The target is a nucleotidyltransferase domain-containing protein from Rhodothermales, and the sequence used may represent just one domain of it.

Target sequence: MSAAPTSPSDDAPPWPTPDPSHVQAAVRQLVDAFDPLRIVVFGSFAREEMHPSSDLDLLVVLPEVDHKRDAAVAMRRELSDLPVSKDIVVATPEEIEARRESTWHIIARALDDGITVYSKDQDHVRATPAR

Starting binder, a 70-residue miniprotein: NDNILSLATLMKLIRRYRRRLRRAERSPGVSEREKRVLRRQYRRLLEMAYEAAEDPEQRREILRQMRAVA

Computed backbone of the complex, before any changes:
């Protein structure tokens, strides 16, 4: 193994550690572009274990989706101006109910470890009246 | 209108990051660089909560917390 000096090239941007401002920007952009029901941040951010190689992991809940892969690609493209690595999981309410008890499925893990950072509040607002 | 994250959400994150930061500051296995990152993230959450809060007493409390983490 060599201890040679690193290349002087700065072509590869250093990825900053994802932080709360990146979460807010991502949520704002996704809400504006896709009108989701809910966004859950999970993974290392939700566990307070962020480091430079960490992804910003987001579960984005849409009322319905024809092609989940296409939706995830569109969301990643929408967020391309954020200088952090992103991992996006798209789900529908039906999938969340079906997977709530599945301990190995990515959706269940996201709900288990994650923090809801945006909710359209349609169902929860009825239980907590707005002023 | 730029406060897409609710105050309730921000306060939840603040409590979690405060707990993690306290653990990190007592741990010999956590580097000073890692602690600096946690402090920055915790301070950022407090700043965002300050901007989201409308109640003057709550805003004063958040400012107090920001000073304590300095």
């Amino acid at each position: 193994m060599s201890a040679a000096p690193t290349s002087p090239s700065d072509d590869a941007p250093p990825w900053p550690t994802p932080d709360p401002s990146h979460v807010q920007a991502a949520v704002r952009q996704l809400v504006d572009a896709f009108d989701p029901l809910r966004i859950v941040v999970f993974g290392s951010f939700a566990r307070e274990e962020m480091h430079p190689s960490s992804d910003l992991d987001l579960l984005v809940v849409l009322p319905e989706v024809d092609h989940k892969r296409d939706a995830a690609v569109a969301m990643r493209r929408e967020l391309s101006d954020l200088p952090v690595s992103k991992d996006i999981v798209v789900a529908t309410p039906e999938e969340i109910e079906a997977r709530r008890e599945s301990t190995w499925h990515i959706i269940a893990r996201a709900l288990d470890d994650g923090i809801t950072v945006y909710s359209k509040d349609q169902d929860h607002v009825r239980a907590t009246p707005a002023r | 209108n730029d406060n897409i994250l609710s105050l309730a959400t921000l306060m939840k994150l603040i409590r979690r990051y405060r707990r993690r930061l306290r653990r990190a500051e007592r741990s010999p296995g956590v580097s000073e660089r890692e602690k600096r990152v946690l402090r920055r993230q915790y301070r950022r959450l407090l700043e965002m909560a300050y901007e989201a809060a409308e109640d003057p007493e709550q805003r004063r409390e958040i400012l107090r917390q920001m000073r304590a983490v300095a």

The site spans the target's helical face from Pro20 to Arg28, a strand from Ile115 to Tyr118, and loops at Thr17 to Asp19 and Ser44 to Ser53. The binder meets it with an N-terminal loop and its first two helices. All structures and binding effects described here, however plausible, are computed and have not been measured.

Every substitution is in the binder. Each variant is built on, and compared with, the best design so far, called the template.

## Variant 1

Arg44Ala is best read as a downgrade to predicted binding. In the binder's second helix, Arg44 lies against the target's Pro20 and Ser21, whereas alanine only grazes Pro20. A methyl group probably covers too little of this helix end. The starting design remains the template.

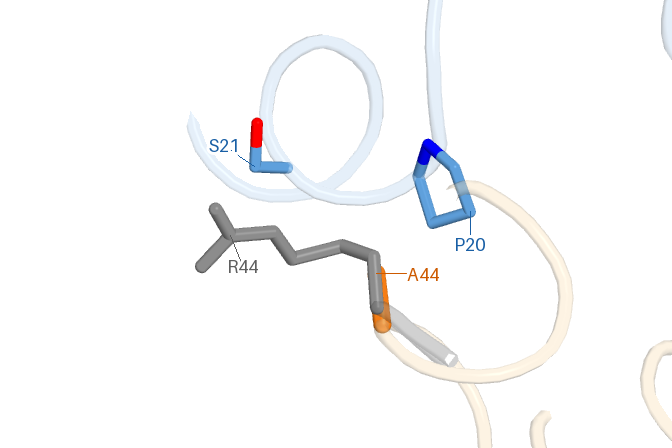
Arg44Ala beside target Pro20 and Ser21, with the old side chain in gray, the new one in orange and target residues in blue. The close-ups each come from a single predicted structure, whose polar contacts are dashed; some don't hold up in repeat predictions, and the text doesn't count them.

## Variant 2

Modelling Leu38His with Leu45Tyr suggests much poorer binding, and no reliable pose emerges. Both positions are in the second helix, where Leu38 only brushes the target's Glu48 and Leu45 rests on its Pro20. A tyrosine ring may be too bulky beside the proline, but the histidine could also contribute. Neither is kept.

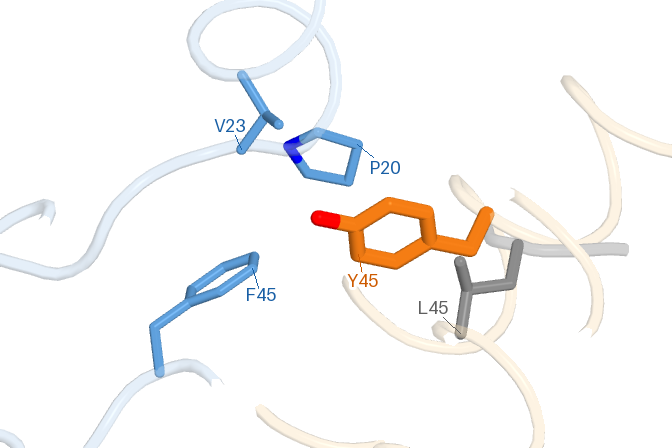
Leu45Tyr near target Pro20, Val23 and Phe45.

## Variant 3

Leu5His with Gln41His seems, in the prediction, to hurt binding severely, leaving the binder's placement uncertain. Leu5, in the N-terminal loop, normally sits against the target's Gln24, Val27 and Val117. Gln41, in the second helix, hydrogen-bonds to the backbone of target Pro18. A polar imidazole could suit the first site poorly or miss the hydrogen bond at the second. The template is unchanged.

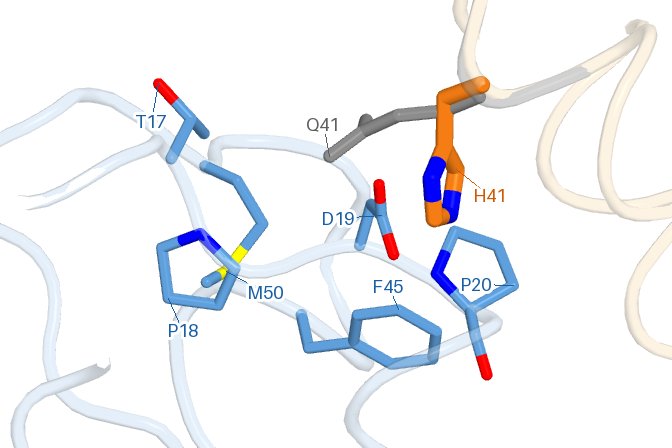
Gln41His, overlaid on the earlier pose, near target Pro18, Pro20 and Met50.

## Variant 4

Ile4Val with Leu45Phe is a probable large impairment of modelled binding, again without a dependable pose. The binder's Ile4 normally lies across target Gln24, Val27, Arg28, Val31 and Tyr118, and valine offers less surface. The recurrence of a large loss with a ring at binder position 45 hints at crowding near target Pro20, although neither ring is tested alone. The pair is dropped.

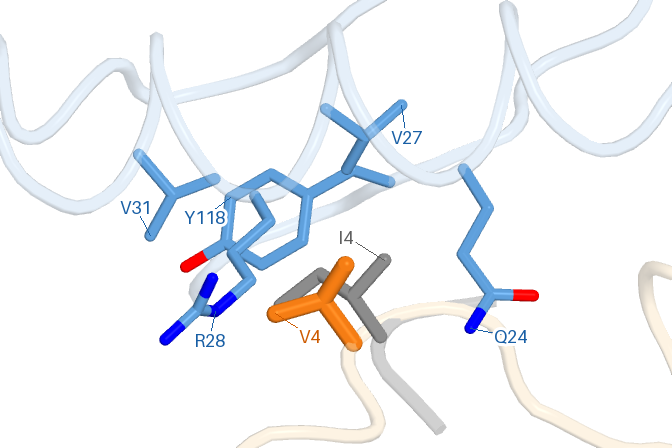
Ile4Val among target Gln24, Val27, Arg28, Val31 and Tyr118.

## Variant 5

Thr9Val with Pro28Gly amounts to an upgrade in predicted binding. In the first helix, valine keeps threonine's contact with target Val117 while replacing a hydroxyl with a methyl, plausibly a better match for a nonpolar partner. Binder position 28, in a loop, has no persistent target contact before or after. The contacts do not reveal which substitution matters, and both enter the template.

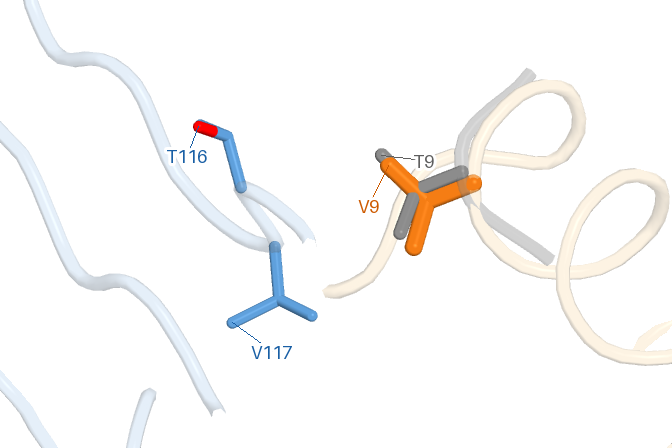
Thr9Val beside target Thr116 and Val117.

## Variant 6

Modelling Leu45Ala suggests better binding. Alanine still touches target Pro20, and the pose shifts. The binder's Tyr17 now packs against target Pro20 and Phe45, giving up its hydrogen bond to the Phe45 backbone and its contact with Glu48. A small residue at binder position 45 may let the helices settle more snugly around the proline, consistent with the results for tyrosine and phenylalanine. This variant becomes the template.

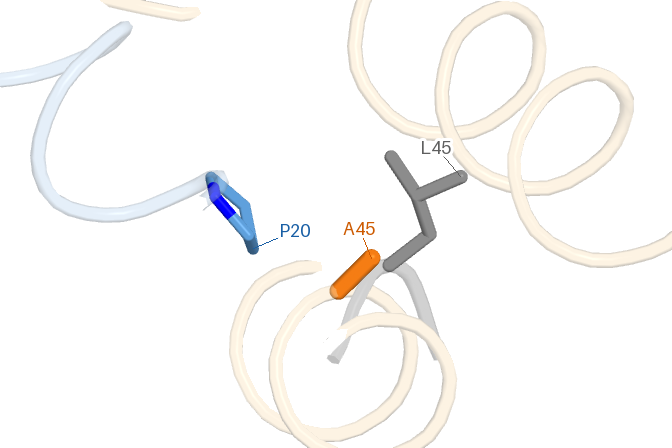
Leu45Ala against target Pro20.

## Variant 7

Asp2Thr with Leu5Pro appears to hurt predicted binding badly, and no convincing pose is found. Asp2 barely reaches target Arg28, whereas Leu5 covers target Gln24, Val27 and Val117. Proline shortens that reach and constrains the loop backbone, making it the likelier cause, though the pair is not separated. Both are discarded.

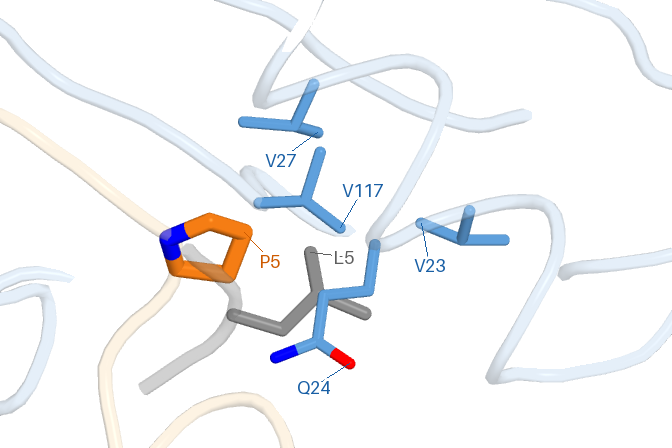
Leu5Pro near target Val23, Gln24, Val27 and Val117.

## Variant 8

Leu13Phe is a probable wash for computed binding. In the first helix, Leu13 touches target Phe45, and the larger ring extends to Pro20, Val23, Ile115 and Val117 as well. Meanwhile, the binder's Arg16 loses its salt bridge with target Glu48 and its contact with Phe45, which may offset the extra hydrophobic packing. The template keeps leucine.

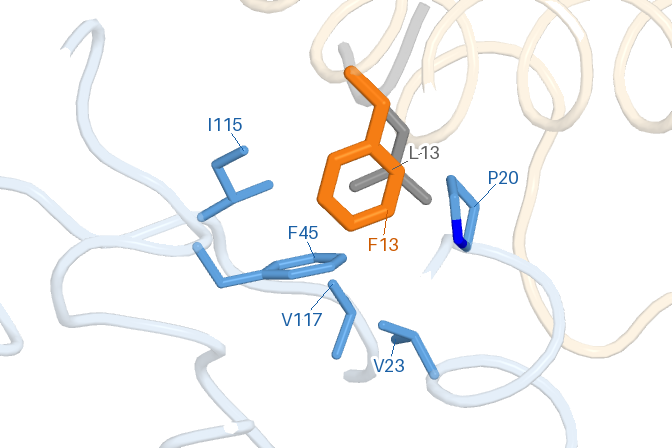
Leu13Phe among target Pro20, Val23, Phe45, Ile115 and Val117.

## Variant 9

Ile4Met with Arg23His ranks as a downgrade in predicted binding. Methionine trades target Gln24 for Val31, and the neighboring Leu5 slips off target Val27. In the first helix, histidine retains Arg23's contact with target Met50 but loses its hydrogen bond to the Glu48 backbone. Either a looser loop or the shorter reach of histidine could be responsible, and neither substitution is retained.

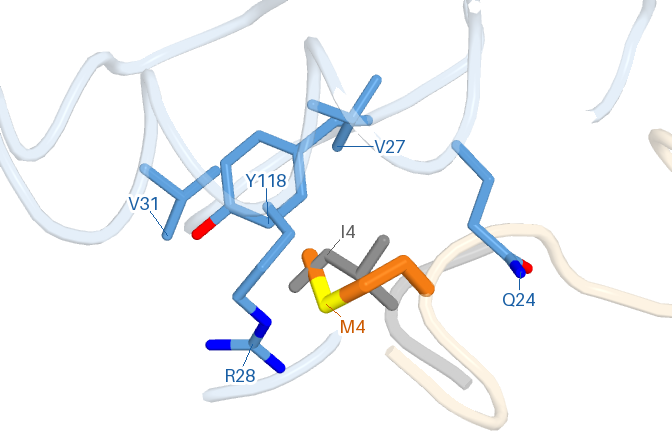
Ile4Met beside target Gln24, Val27, Arg28, Val31 and Tyr118.

## Variant 10

Modelling Lys12Glu with Leu13Phe points to better binding. Phe13 again spreads across the hydrophobic patch, now also reaching target Val41, and the binder's Arg20 gains a hydrogen bond to the target's Phe45 backbone. Since Leu13Phe alone is neutral, Lys12Glu makes the difference in this pairing, yet glutamate simply touches target Ile115 as lysine does. It might act indirectly by easing charge repulsion along this arginine-rich helix. Both are carried forward.

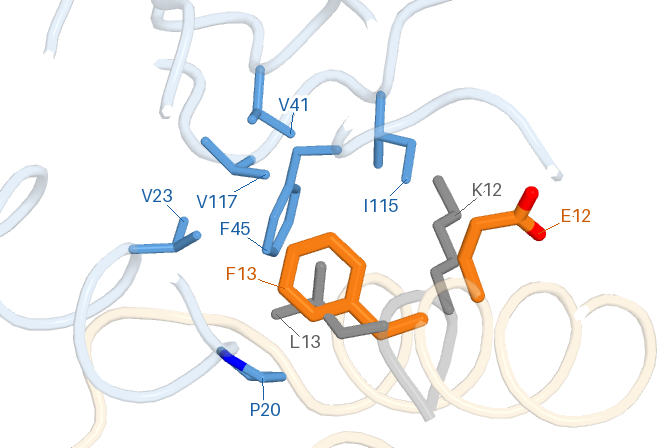
Leu13Phe with Lys12Glu, shown with target Pro20, Val23, Val41, Phe45, Ile115 and Val117.

## Variant 11

Asn3Asp with Ile4Met seems to weaken modelled binding. Whereas Asn3 only skims target Gln24, aspartate forms a salt bridge with target Arg28, but it also approaches the like-charged target Asp32. Methionine touches only Gln24, abandoning isoleucine's contacts with target Val27, Arg28, Val31 and Tyr118. As in variant 9, Leu5 loses target Val27, suggesting that branched isoleucine seats this loop better than flexible methionine. The template stands.

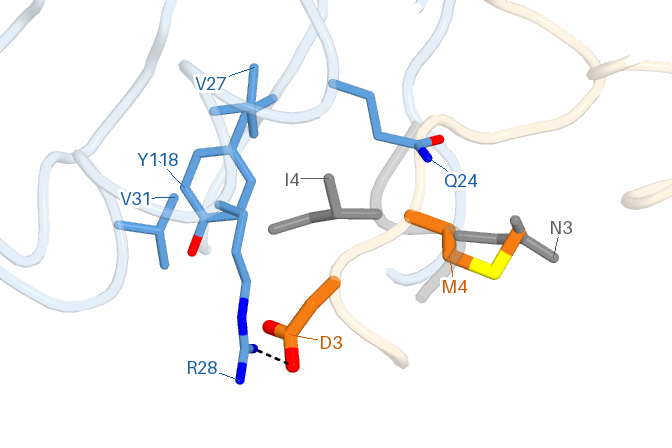
Ile4Met with Asn3Asp near target Gln24, Val27, Arg28, Val31 and Tyr118.

## Variant 12

Tyr17Phe, Val37Thr, Arg44Ser and Met48Leu together are a probable improvement in computed binding. Phe17 keeps target Pro20 and adds Phe45, a nonpolar setting that suits a ring without a hydroxyl. In the second helix, Thr37 preserves valine's contacts with target Thr17 and Pro52, while Leu48 holds target Pro20 and Gln24 but releases Ser21.

Ser44 replaces arginine's salt bridge to target Asp19 with a hydrogen bond, and also bonds to the target's Ser21 backbone. A short side chain thus seems workable here if, unlike alanine, it can form such bonds. No single substitution can be credited, and all four join the template.

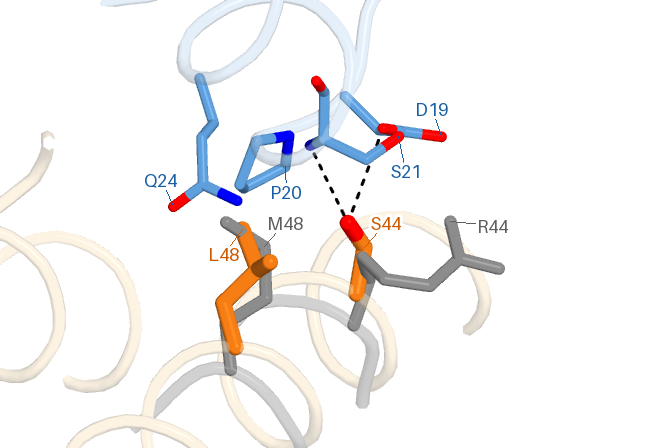
Arg44Ser and Met48Leu beside target Asp19, Pro20, Ser21 and Gln24.

## Variant 13

Thr37Ile with Gln41Asn is best regarded as neutral for predicted binding. Isoleucine leaves target Thr17 for Met50 and His51 while keeping Pro52. The shorter asparagine loses glutamine's hydrogen bond to the target's Pro18 backbone but touches Asp19 and Pro20. These exchanges may roughly cancel, and the template is unchanged.

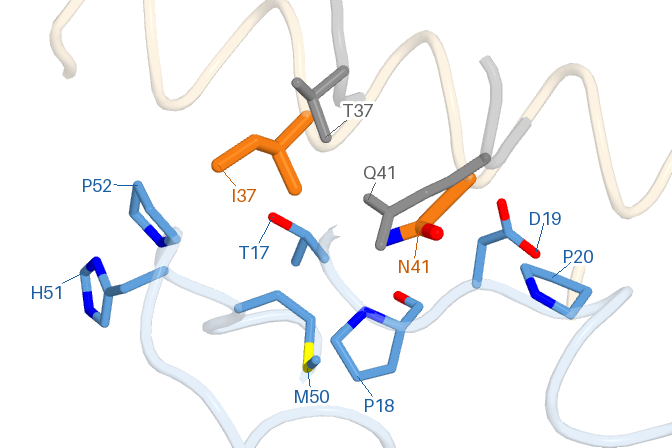
Gln41Asn and Thr37Ile near target Thr17, Pro18, Asp19, Pro20, Met50, His51 and Pro52.

## Variant 14

Modelling Leu5Thr suggests poorer binding. Leucine packs against target Val23, Gln24, Val27 and Val117, whereas threonine loses Val23 and only grazes the rest. The adjacent Ile4 also loses target Gln24. This isolated substitution indicates that the largely nonpolar recess favors a longer hydrophobic side chain, so Leu5 stays.

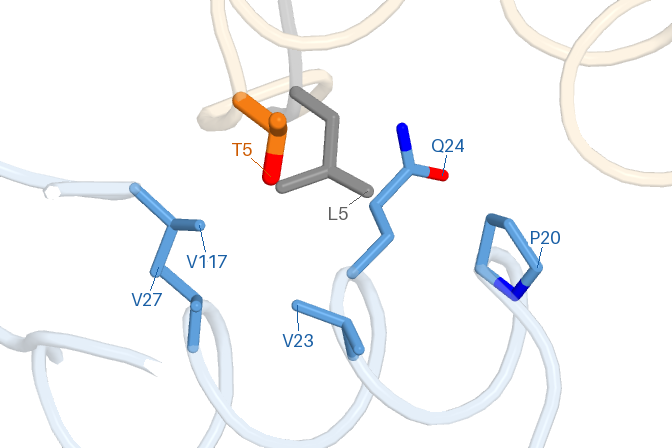
Leu5Thr beside target Val23, Gln24, Val27 and Val117.

## Variant 15

Leu5Ala with Arg33Glu appears to reduce predicted binding sharply. Alanine barely reaches target Gln24 and Val117, and the binder's Ile4 and Leu48 both lose Gln24. Position 33, in the second helix, makes no lasting target contact with either residue. The emptied recess is the likelier explanation, although the charge reversal may add to it. Neither is kept.

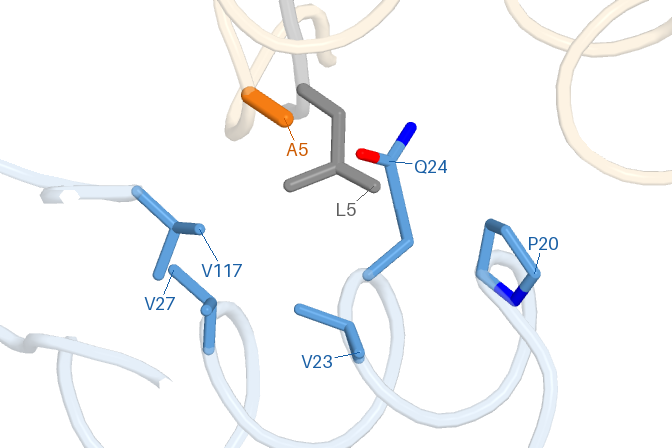
Leu5Ala beside target Val23, Gln24, Val27 and Val117.

## Variant 16

Arg20Tyr with Thr37Tyr is a probable major impairment of modelled binding. In the first helix, Arg20 hydrogen-bonds to the backbone of target Phe45 and Glu49. Tyrosine loses these bonds and lies against target Thr17, Met50 and His51, while Tyr37 moves from target Thr17 and Pro52 to Pro16. The pose shifts, and the binder's Arg23 also loses its hold on target Glu48 and Met50. The rings seem to displace the binder from this loop, and both are rejected.

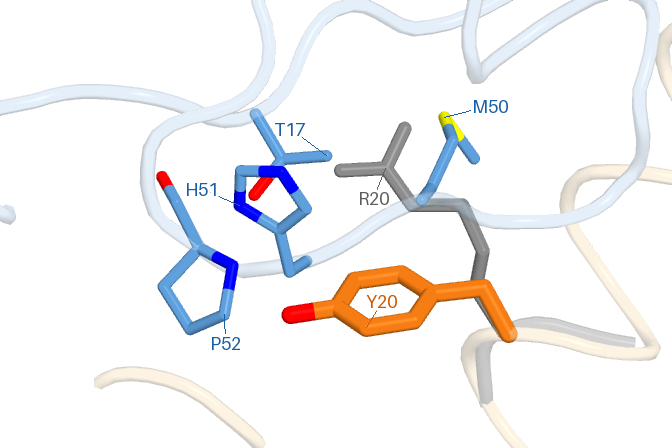
Arg20Tyr, with the earlier binder overlaid on the new pose, near target Thr17, Met50, His51 and Pro52.

## Variant 17

Glu34Asp with Thr37Asn counts as neutral for predicted binding. In the second helix, aspartate preserves Glu34's hydrogen bond to target His51 and its contact with Pro52. Asparagine keeps threonine's contacts and adds a hydrogen bond to target Thr17, while the binder's Arg20 loses its bond to the target's Glu49 backbone. This edge of the site appears to tolerate modest changes. The template stays as it is.

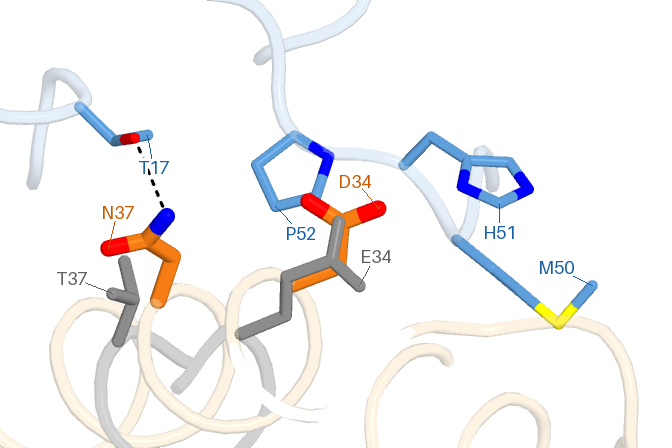
Glu34Asp and Thr37Asn near target Thr17, Met50, His51 and Pro52.

## Variant 18

Modelling Leu38Asp with Leu48Tyr points to poorer binding. Aspartate keeps leucine's contact with target Pro52 and adds a hydrogen bond to His51. Tyrosine stays on target Pro20 but exchanges Gln24 for Ser21, and the binder's Leu5 loses target Val117. The ring may disturb the hydrophobic cluster, or the new charge may be costly to shield from water. Neither is adopted.

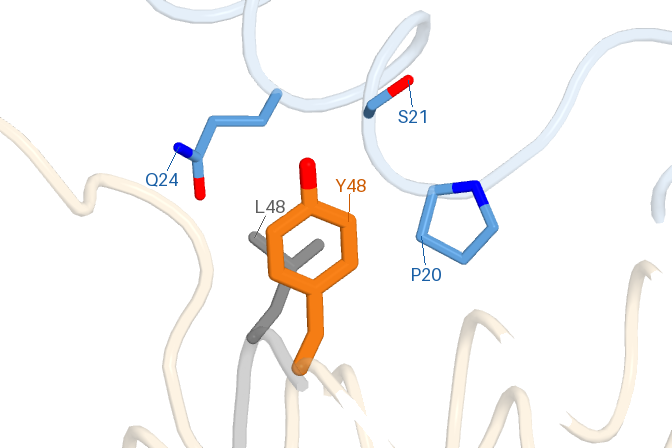
Leu48Tyr beside target Pro20, Ser21 and Gln24.

## What the target favors

The best design overall is variant 12, which has a confidently modelled interface and is predicted to bind far better than the starting design. It carries Thr9Val, Lys12Glu, Leu13Phe, Tyr17Phe, Pro28Gly, Val37Thr, Arg44Ser, Leu45Ala and Met48Leu.

Final sequence: NDNILSLAVLMEFIRRFRRRLRRAERSGGVSEREKRTLRRQYRSALELAYEAAEDPEQRREILRQMRAVA

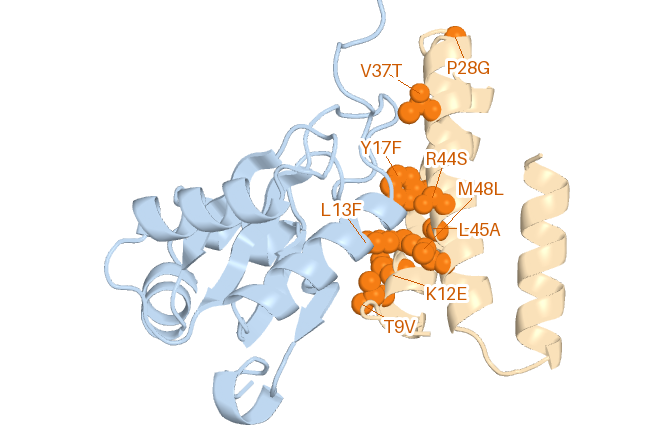
The final complex, with the target in pale blue, the binder in pale orange and side chains that differ from the start as orange spheres.

The predictions favor continuous hydrophobic cover of the target's helix and adjoining strand. The binder's Ile4 and Leu5 anchor one end, around target Val27, with the clearest evidence for leucine at position 5. Val9, Phe13 and Phe17 extend the cover over target Val117, Ile115, Phe45 and Pro20, although Phe13 yields a predicted gain only alongside Glu12. Around target Pro20, the favored binder has a small residue at 45, a hydrogen-bonding one at 44 and leucine at 48.

The target's loops suit polar partners. The binder's Arg16, Arg20 and Arg23 reach the backbone between target Phe45 and Glu49, while its Glu34 and Gln41 bond to target His51 and the Pro18 backbone. Modest changes at binder positions 34, 37 and 41 appear tolerated.

The predictions argue against small or polar residues at binder position 5 and alanine at 44. On evidence from combined substitutions, they also disfavor proline at 5, methionine at 4, aromatic rings at 45, and tyrosine at 20, 37 or 48. An added salt bridge or hydrogen bond does not ensure better predicted binding when nearby hydrophobic packing is lost.